# Designing an antibody against a HicA family toxin

The target is a type II toxin-antitoxin system HicA family toxin from a Deltaproteobacteria bacterium: MNYTGKHLTKAALKLGYMIKEGGKHILVFDPTTGRLISIFPRGKIKKKGTLAAILKQLGVTEAELKNLI

Starting antibody Fv, with heavy (HC) and light (LC) chains each numbered sequentially: VH: QVQLQESGPGLVAPSQSLSITCTVSGFSLSNSDVNWVRQPPGKGLEWLGMIDYKGKTYYNSALKSRLSISKDNSKSQVFLKMNSLHTDDTARYYCARFWLGGLDYWGQGTTLTVSS VL: DIVLTQSPASLSASVGETVTITCRASGNVELGLAWYQQKQGKSPQLLVYYADFLADGVPSRFSGSGSGTQYSLKINSLQPDDFGSYYCQHSSRHPSTFGGGTKLEIK

Predicted structure:
């Protein structure tokens, strides 16, 4: 499945993170500490390694992600 | 309402030490980072250091040997100490909260004059 | 340490003009760049975080852009309240540093 920033945003919101959307990128913050958790593009996540890093930062597996989107 | 307020001695002699207190309200020091920034008269902003929410500190490389930052979460206070003062340390000293990638709230600052 | 070089150091412009201030980093700051406005006699105020995100309450005529080592702040349709000093800051690494500043004056 090809994931986009929209998919990751939906998952991040369900996980309780704070989202800020810009023109090119989406920022994911811990709402308690204000720390940056992840950055990803609005569009398609093209590289497998980039997706893996984002999922690790969000604290989920791909299987868990599929259940959140 | 998020607020930060600096208090310090105002006037100090060279070679002495500076101690400034930043008192915060409207947020918890256990969740937020606080930065110290100074501005000499007519000059730009200089980052001095910070203490993160866990209590870890980081310092300006050129000043590191003279600086110490600490905090007391229960009193909502952050402390800046600077030893071996020079007249070049004359400046307005600010504390500011780091949140979501920027210093979003600043104190009004307190002026330190180092003069014999 | 990362050095931030702002240009120009000073700039004169008229109300209604559009101006651009630049900030060049000596190493990649990975979008961890913020912009501040400081009016004379006042504390700095955050305008932009993470290169191009506006802080709450900042008018949309302000915009940030850039990536890697090159960043800009653009102010469309200058208002009288926009005159003052502007600073960039990186926070992606320790130690954090500020740029040298840009003074924006009325022509």
């Amino acid at each position: 499945m090809n994931y986009t920033g929209k998919h990751l945003t939906k998952a991040a919101l369900k996980l309780g993170y704070m989202i800020k959307e810009g023109g090119k990128h989406i920022l994911v913050f811990d709402p308690t500490t204000g720390r940056l958790i992840s950055i990803f593009p609005r569009g398609k996540i093209k590289k497998k390694g980039t997706l893996a890093a984002i999922l690790k930062q969000l604290g989920v597996t791909e299987a868990e992600l599929k259940n959140l989107i | 309402q998020v607020q930060l307020q600096e208090s310090g001695p105002g006037l100090v002699a060279p070679s002495q030490s500076l101690s400034i207190t930043c008192t915060v309200s409207g947020f918890s020091l256990s969740n937020s980072d606080v930065n110290w920034v100074r501005q000499p008269p007519g000059k730009g902003l200089e980052w001095l250091g910070m203490i993160d929410y866990k209590g870890k500190t980081y310092y300006n490389s050129a000043l590191k040997s003279r600086l110490s930052i600490s905090k007391d979460n229960s009193k909502s206070q952050v402390f800046l100490k600077m030893n071996s003062l020079h007249t070049d340390d004359t400046a307005r000293y600010y504390c500011a909260r780091f949140w979501l990638g920027g210093l979003d709230y600043w104190g009004q600052g307190t002026t330190l004059t180092v003069s014999s | 340490d990362i050095v931030l070089t702002q240009s120009p150091a000073s700039l004169s412009a008229s109300v209604g003009e559009t101006v651009t201030i630049t900030c060049r980093a000596s190493g990649n700051v990975e979008l961890g760049l913020a912009w501040y406005q400081q009016k004379q006699g006042k504390s700095p105020q955050l305008l932009v975080y993470y290169a191009d995100f506006l802080a709450d309450g900042v008018p949309s005529r302000f915009s940030g852009s850039g990536s890697g080592t090159q960043y800009s702040l653009k102010i469309n349709s200058l208002q009288p309240d926009d005159f003052g000093s502007y600073y960039c800051q990186h926070s992606s690494r320790h130690p954090s540093t500020f740029g040298g500043g840009t003074k924006l004056e009325i022509k």

All structures and effects described here come from computation, and none has been measured.

## Design 1

Problem: How does the starting antibody fare with phenylalanine in place of HC Asn31, tyrosine in place of HC Leu100, and isoleucine in place of both LC Leu31 and LC Phe53?

Solution: The swaps are predicted to be severely damaging. HC Leu100 originally rests on target Met18, Phe29 and Gly34, and LC Phe53 covers target residues between Lys20 and Leu27. The variant cannot be placed reliably, so the cause is uncertain.

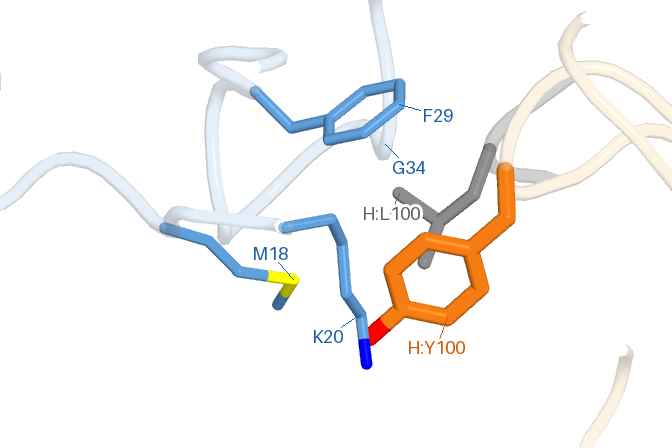
Tyrosine in place of HC Leu100, overlaid on the earlier pose near target Met18 and Phe29 (old side chain gray, new orange, target blue). These views use one predicted model apiece and draw its polar contacts as dashes; only those that persist from model to model count as bonds in the text.

## Design 2

Problem: What comes of serine in place of HC Asp52 and leucine in place of HC Gly101?

Solution: The pair is predicted to improve binding and is kept. In CDR-H3, leucine reaches target Phe29 and Leu36, plausibly burying hydrophobic surface that glycine leaves open. Serine gives up only a marginal contact with target Arg35. Elsewhere, LC Asp56 gains a salt bridge to target Lys20.

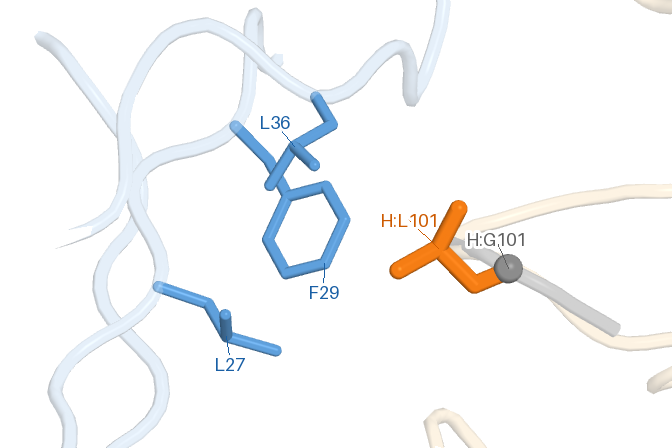
Leucine in place of HC Gly101, with target Leu27, Phe29 and Leu36.

## Design 3

Problem: How does the best design so far respond to tyrosine in place of both HC Leu100 and LC Phe53, with asparagine in place of LC Tyr50?

Solution: The result is a predicted loss. Both new tyrosines add contacts, including a hydrogen bond from LC Tyr53 to the backbone of target His25. However, asparagine in CDR-L2 no longer reaches target Ile39, which may outweigh them.

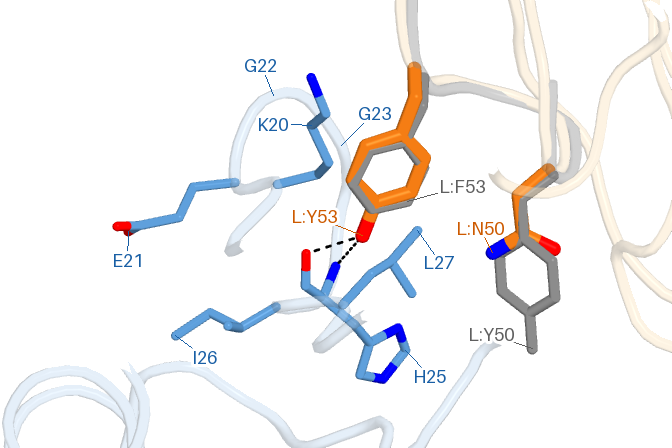
Tyrosine in place of LC Phe53 and asparagine in place of LC Tyr50, near target His25 and Leu27.

## Design 4

Problem: What follows from glutamate in place of HC Ser52, phenylalanine in place of both HC Trp99 and LC Gly32, and alanine in place of HC Leu100?

Solution: The combination is predicted to be beneficial and carries forward. LC Phe32, in CDR-L1, adds nonpolar contact with target Leu36. HC Phe99 trades target Pro31 and Thr32 for Met18, while HC Ala100 retains Phe29 and a backbone hydrogen bond to Gly34. HC Glu52 has no stable partner. No single swap can be credited.

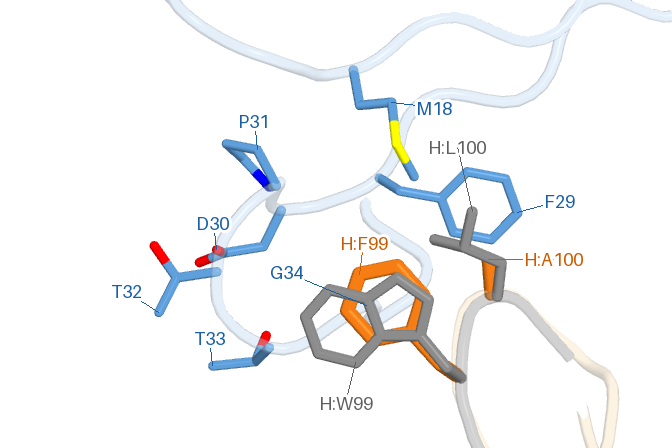
Phenylalanine in place of HC Trp99 and alanine in place of HC Leu100, near target Met18, Phe29 and Gly34.

## Design 5

Problem: What about asparagine in place of HC Asp33, tyrosine in place of HC Phe99, and aspartate in place of LC Phe32?

Solution: They are predicted to impair binding. Tyrosine adds a hydrogen bond to the backbone of target Pro31, but neutral asparagine forfeits CDR-H1's salt bridge to target Arg35, and aspartate abandons hydrophobic target Leu36. Those losses probably dominate.

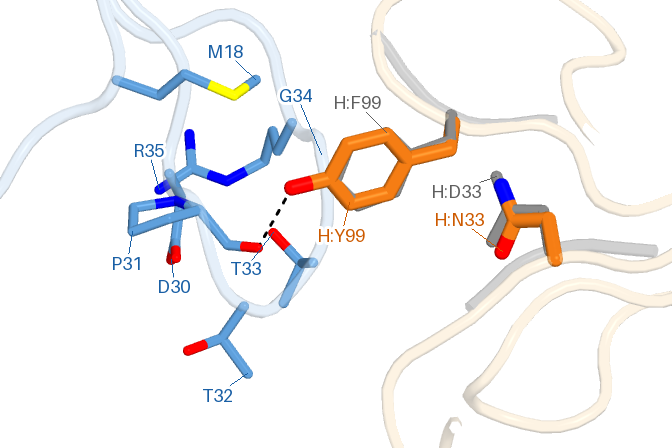
Tyrosine in place of HC Phe99 and asparagine in place of HC Asp33, near target Pro31 and Arg35.

## Design 6

Problem: What happens with proline in place of HC Ser28, lysine in place of HC Asn31, and arginine in place of LC Leu31?

Solution: A predicted gain makes this the best design so far. Arginine lies against target His25, which leucine only grazes, so its reach may help. In CDR-H1, lysine maintains contact with target Thr32 and proline brushes it.

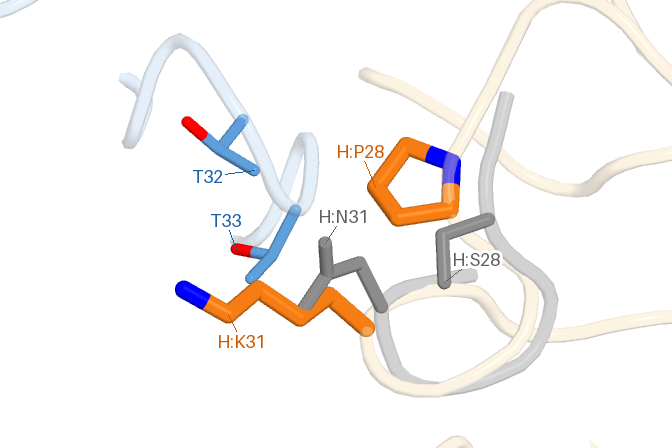
Lysine in place of HC Asn31 and proline in place of HC Ser28, near target Thr32.

## Design 7

Problem: How do tryptophan in place of HC Phe99, leucine in place of HC Ala100, and asparagine in place of both LC Tyr49 and LC Asp56 fare?

Solution: This set is predicted to be deleterious. The HC reversions restore their original contacts. On the LC, framework position 49 leaves target Leu27 and position 56 loses its salt bridge to target Lys20, suggesting that asparagine replaces neither ring nor charge well.

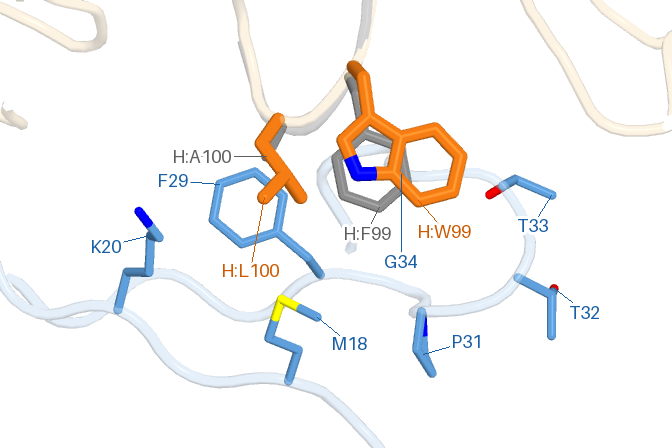
Tryptophan in place of HC Phe99 and leucine in place of HC Ala100, near target Met18 and Pro31.

## Design 8

Problem: What results from arginine in place of HC Lys31 and leucine in place of LC Phe53?

Solution: The pair is predicted to be harmful. Arginine still meets target Thr32, so leucine is the likelier cause. The broad phenyl ring spans target Lys20, Glu21, Gly22, His25 and Leu27, whereas leucine reaches only Gly22.

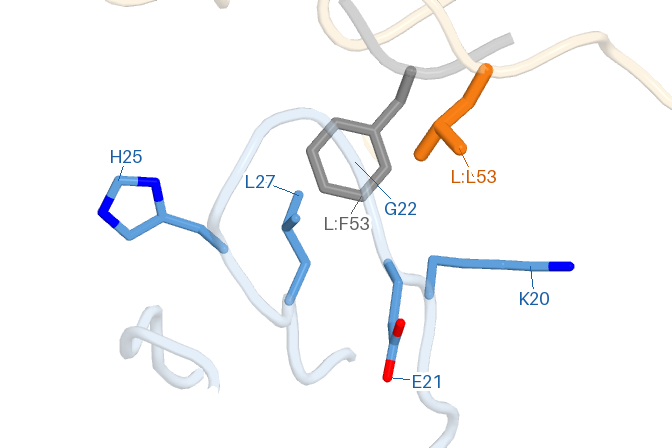
Leucine in place of LC Phe53, with target Lys20, Gly22 and Leu27.

## Design 9

Problem: What about isoleucine in place of HC Tyr53, proline in place of HC Leu101, valine in place of LC Arg31, and glycine in place of LC Tyr50?

Solution: A large loss is predicted, with no trustworthy pose to explain it. All four replaced residues touch the target, including HC Tyr53 of CDR-H2 at target Arg35. Proline might distort CDR-H3, and glycine removes a ring that covers target His25, Leu27 and Ile39.

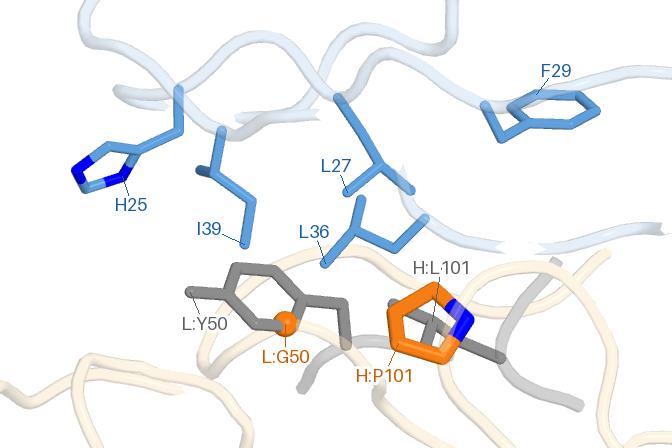
Proline in place of HC Leu101 and glycine in place of LC Tyr50, near target Leu27 and Phe29.

## Design 10

Problem: What comes of leucine in place of HC Ala100, glycine in place of HC Leu101, and tyrosine in place of LC Phe32?

Solution: The swaps are predicted to be damaging. Leucine adds target Met18 and tyrosine adds target Ile39, but glycine loses target Leu36 and scarcely reaches Phe29. Bulk appears more useful at HC position 101 than at 100.

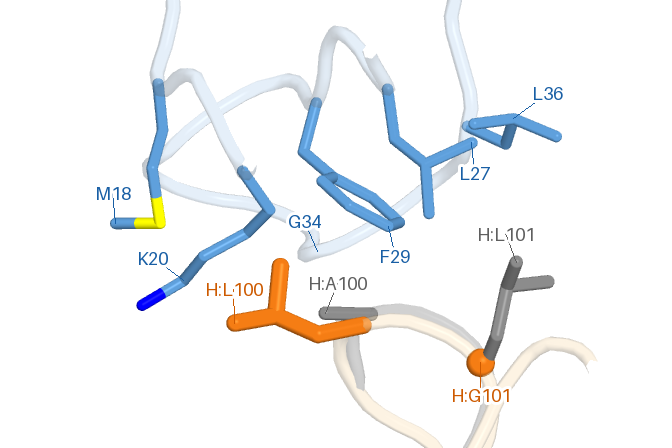
Leucine in place of HC Ala100 and glycine in place of HC Leu101, near target Phe29 and Leu36.

## Design 11

Problem: What happens with glutamate in place of HC Asp33, leucine in place of HC Tyr53, lysine in place of LC Arg31, and proline in place of LC Asp56?

Solution: The set is predicted to be neutral and is not kept. Both salt bridges disappear and contact with target His25 thins, while HC Leu53 meets target Thr33 instead of Arg35. The contacts do not explain this tolerance.

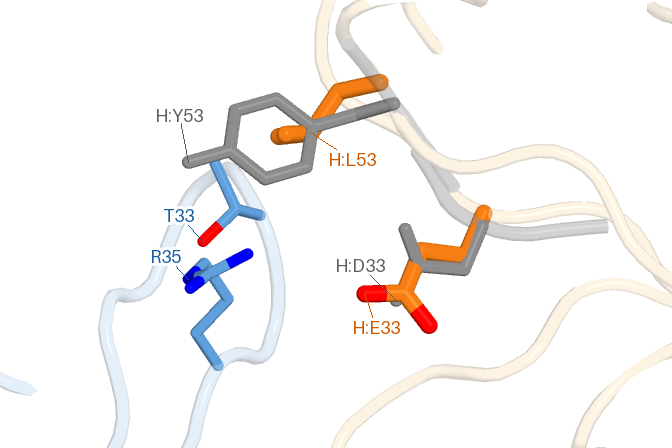
Leucine in place of HC Tyr53 and glutamate in place of HC Asp33, near target Thr33 and Arg35.

## Design 12

Problem: How do alanine in place of HC Ser30 and aspartate in place of LC Glu30 fare?

Solution: Together they are predicted to be harmless, though they are not adopted. Neither CDR1 position engages the target steadily, before or after.

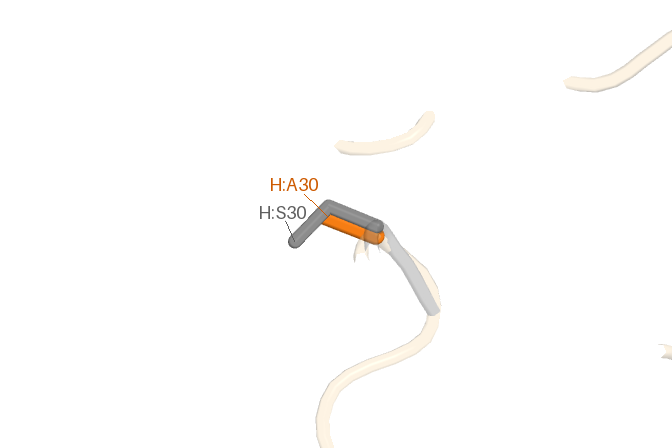
Alanine in place of HC Ser30, with no target residue nearby.

## Design 13

Problem: What follows from serine in place of HC Pro28, alanine in place of both HC Ser30 and HC Ser32, and asparagine in place of LC His94?

Solution: These swaps are predicted to be tolerated, leaving the best design so far unchanged. Among these CDR-H1 and CDR-L3 residues, only proline even grazes the target, at Thr32, and that contact seems dispensable.

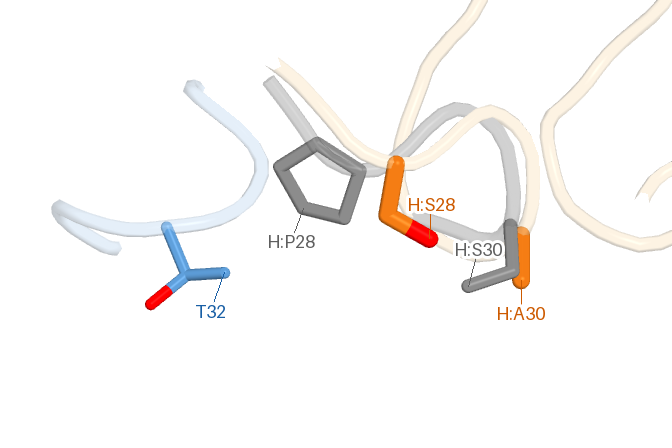
Serine in place of HC Pro28 and alanine in place of HC Ser30, with target Thr32.

## Design 14

Problem: What about lysine in place of HC Ala100, valine in place of HC Leu101, and leucine in place of LC Phe53?

Solution: The trio is predicted to impair binding greatly. Lysine brings positive charge near target Lys20, the shorter valine misses target Leu36, and leucine again retains only target Gly22. Repulsion may compound the lost packing.

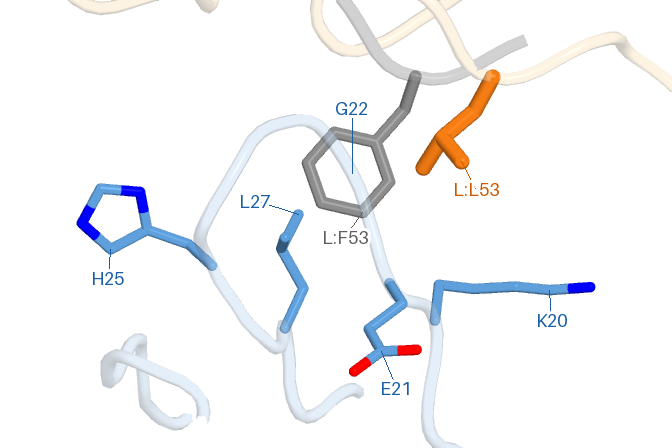
Leucine in place of LC Phe53, with target Lys20, Gly22 and His25.

## Design 15

Problem: What results from leucine in place of HC Phe99, methionine in place of LC Phe32, and phenylalanine in place of LC Tyr50?

Solution: The predicted loss is large. Leucine shifts from target Met18 and Thr33 toward Arg35, methionine misses target Leu36, and phenylalanine loses target Leu27. HC Ala100's backbone bond to target Gly34 also breaks, suggesting that CDR-H3 sits differently.

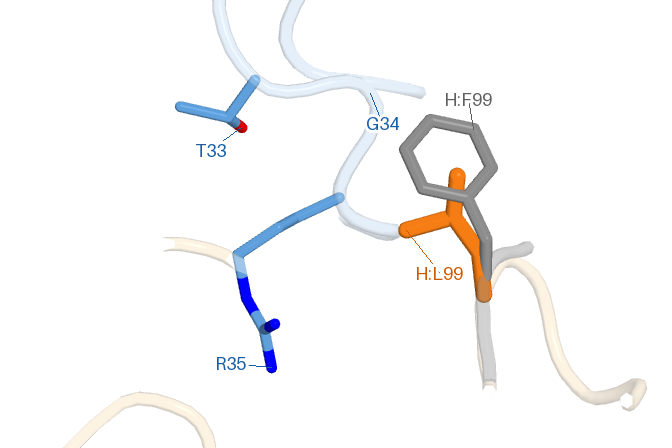
Leucine in place of HC Phe99, with the old binder overlaid on the new pose near target Thr33, Gly34 and Arg35.

## Design 16

Problem: How do asparagine in place of HC Ala100, tyrosine in place of LC Arg31, and glutamate in place of LC Tyr50 fare?

Solution: They are predicted to be strongly deleterious. Asparagine preserves alanine's contacts, but both LC positions lose target His25, and glutamate also loses Ile39. A carboxylate probably suits the hydrophobic surface at target Leu27 poorly.

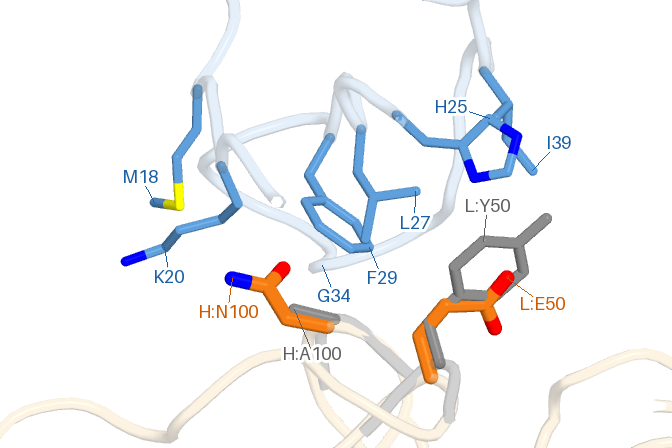
Asparagine in place of HC Ala100 and glutamate in place of LC Tyr50, near target Leu27, Phe29 and Ile39.

## Design 17

Problem: What happens with glycine in place of HC Ala100 and methionine in place of HC Leu101?

Solution: This pairing is predicted to be harmful. Methionine keeps leucine's partners and adds target Leu27, while glycine holds the backbone bond but loses target Phe29. Both residues are more flexible, which may make the loop costlier to order.

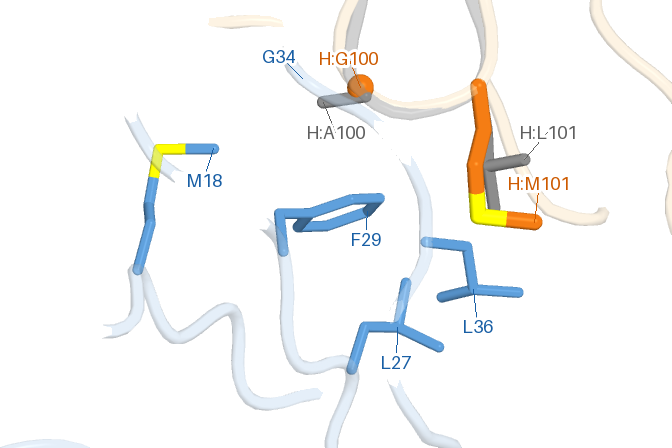
Methionine in place of HC Leu101 and glycine in place of HC Ala100, near target Leu27 and Phe29.

## What the predictions favor

Design 6, which includes the swaps from designs 2 and 4, is best overall, with a confidently modelled interface and a large predicted gain over the start: VH: QVQLQESGPGLVAPSQSLSITCTVSGFPLSKSDVNWVRQPPGKGLEWLGMIEYKGKTYYNSALKSRLSISKDNSKSQVFLKMNSLHTDDTARYYCARFFALGLDYWGQGTTLTVSS VL: DIVLTQSPASLSASVGETVTITCRASGNVERFLAWYQQKQGKSPQLLVYYADFLADGVPSRFSGSGSGTQYSLKINSLQPDDFGSYYCQHSSRHPSTFGGGTKLEIK

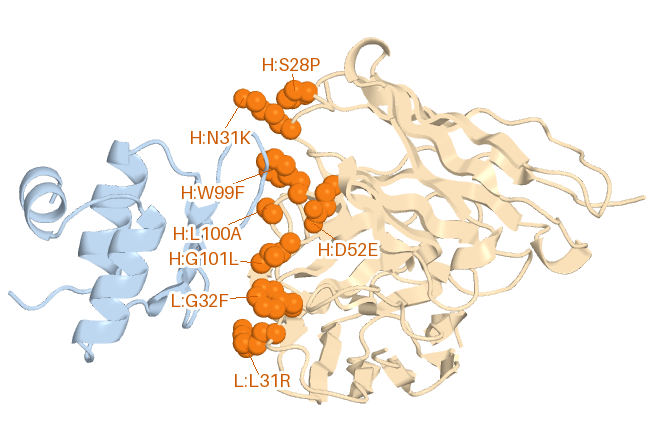
The final complex, with the target pale blue, the binder pale orange and changed side chains as orange spheres.

The predictions favor covering the target's hydrophobic Met18, Leu27, Phe29, Leu36 and Ile39. In CDR-H3, that means aromatic HC Phe99, small HC Ala100 with its backbone bonded to target Gly34, and bulkier, nonpolar HC Leu101. The LC supplies rings at Phe32, Tyr49, Tyr50 and Phe53, with the long Arg31 side chain against target His25.

HC Asp33 and LC Asp56 complement target Arg35 and Lys20, although one design loses both bridges without predicted cost. The predictions disfavor stripping the LC rings, shortening HC Leu101, or placing positive charge near target Lys20. Since every design combines swaps, these preferences for individual positions remain inferences.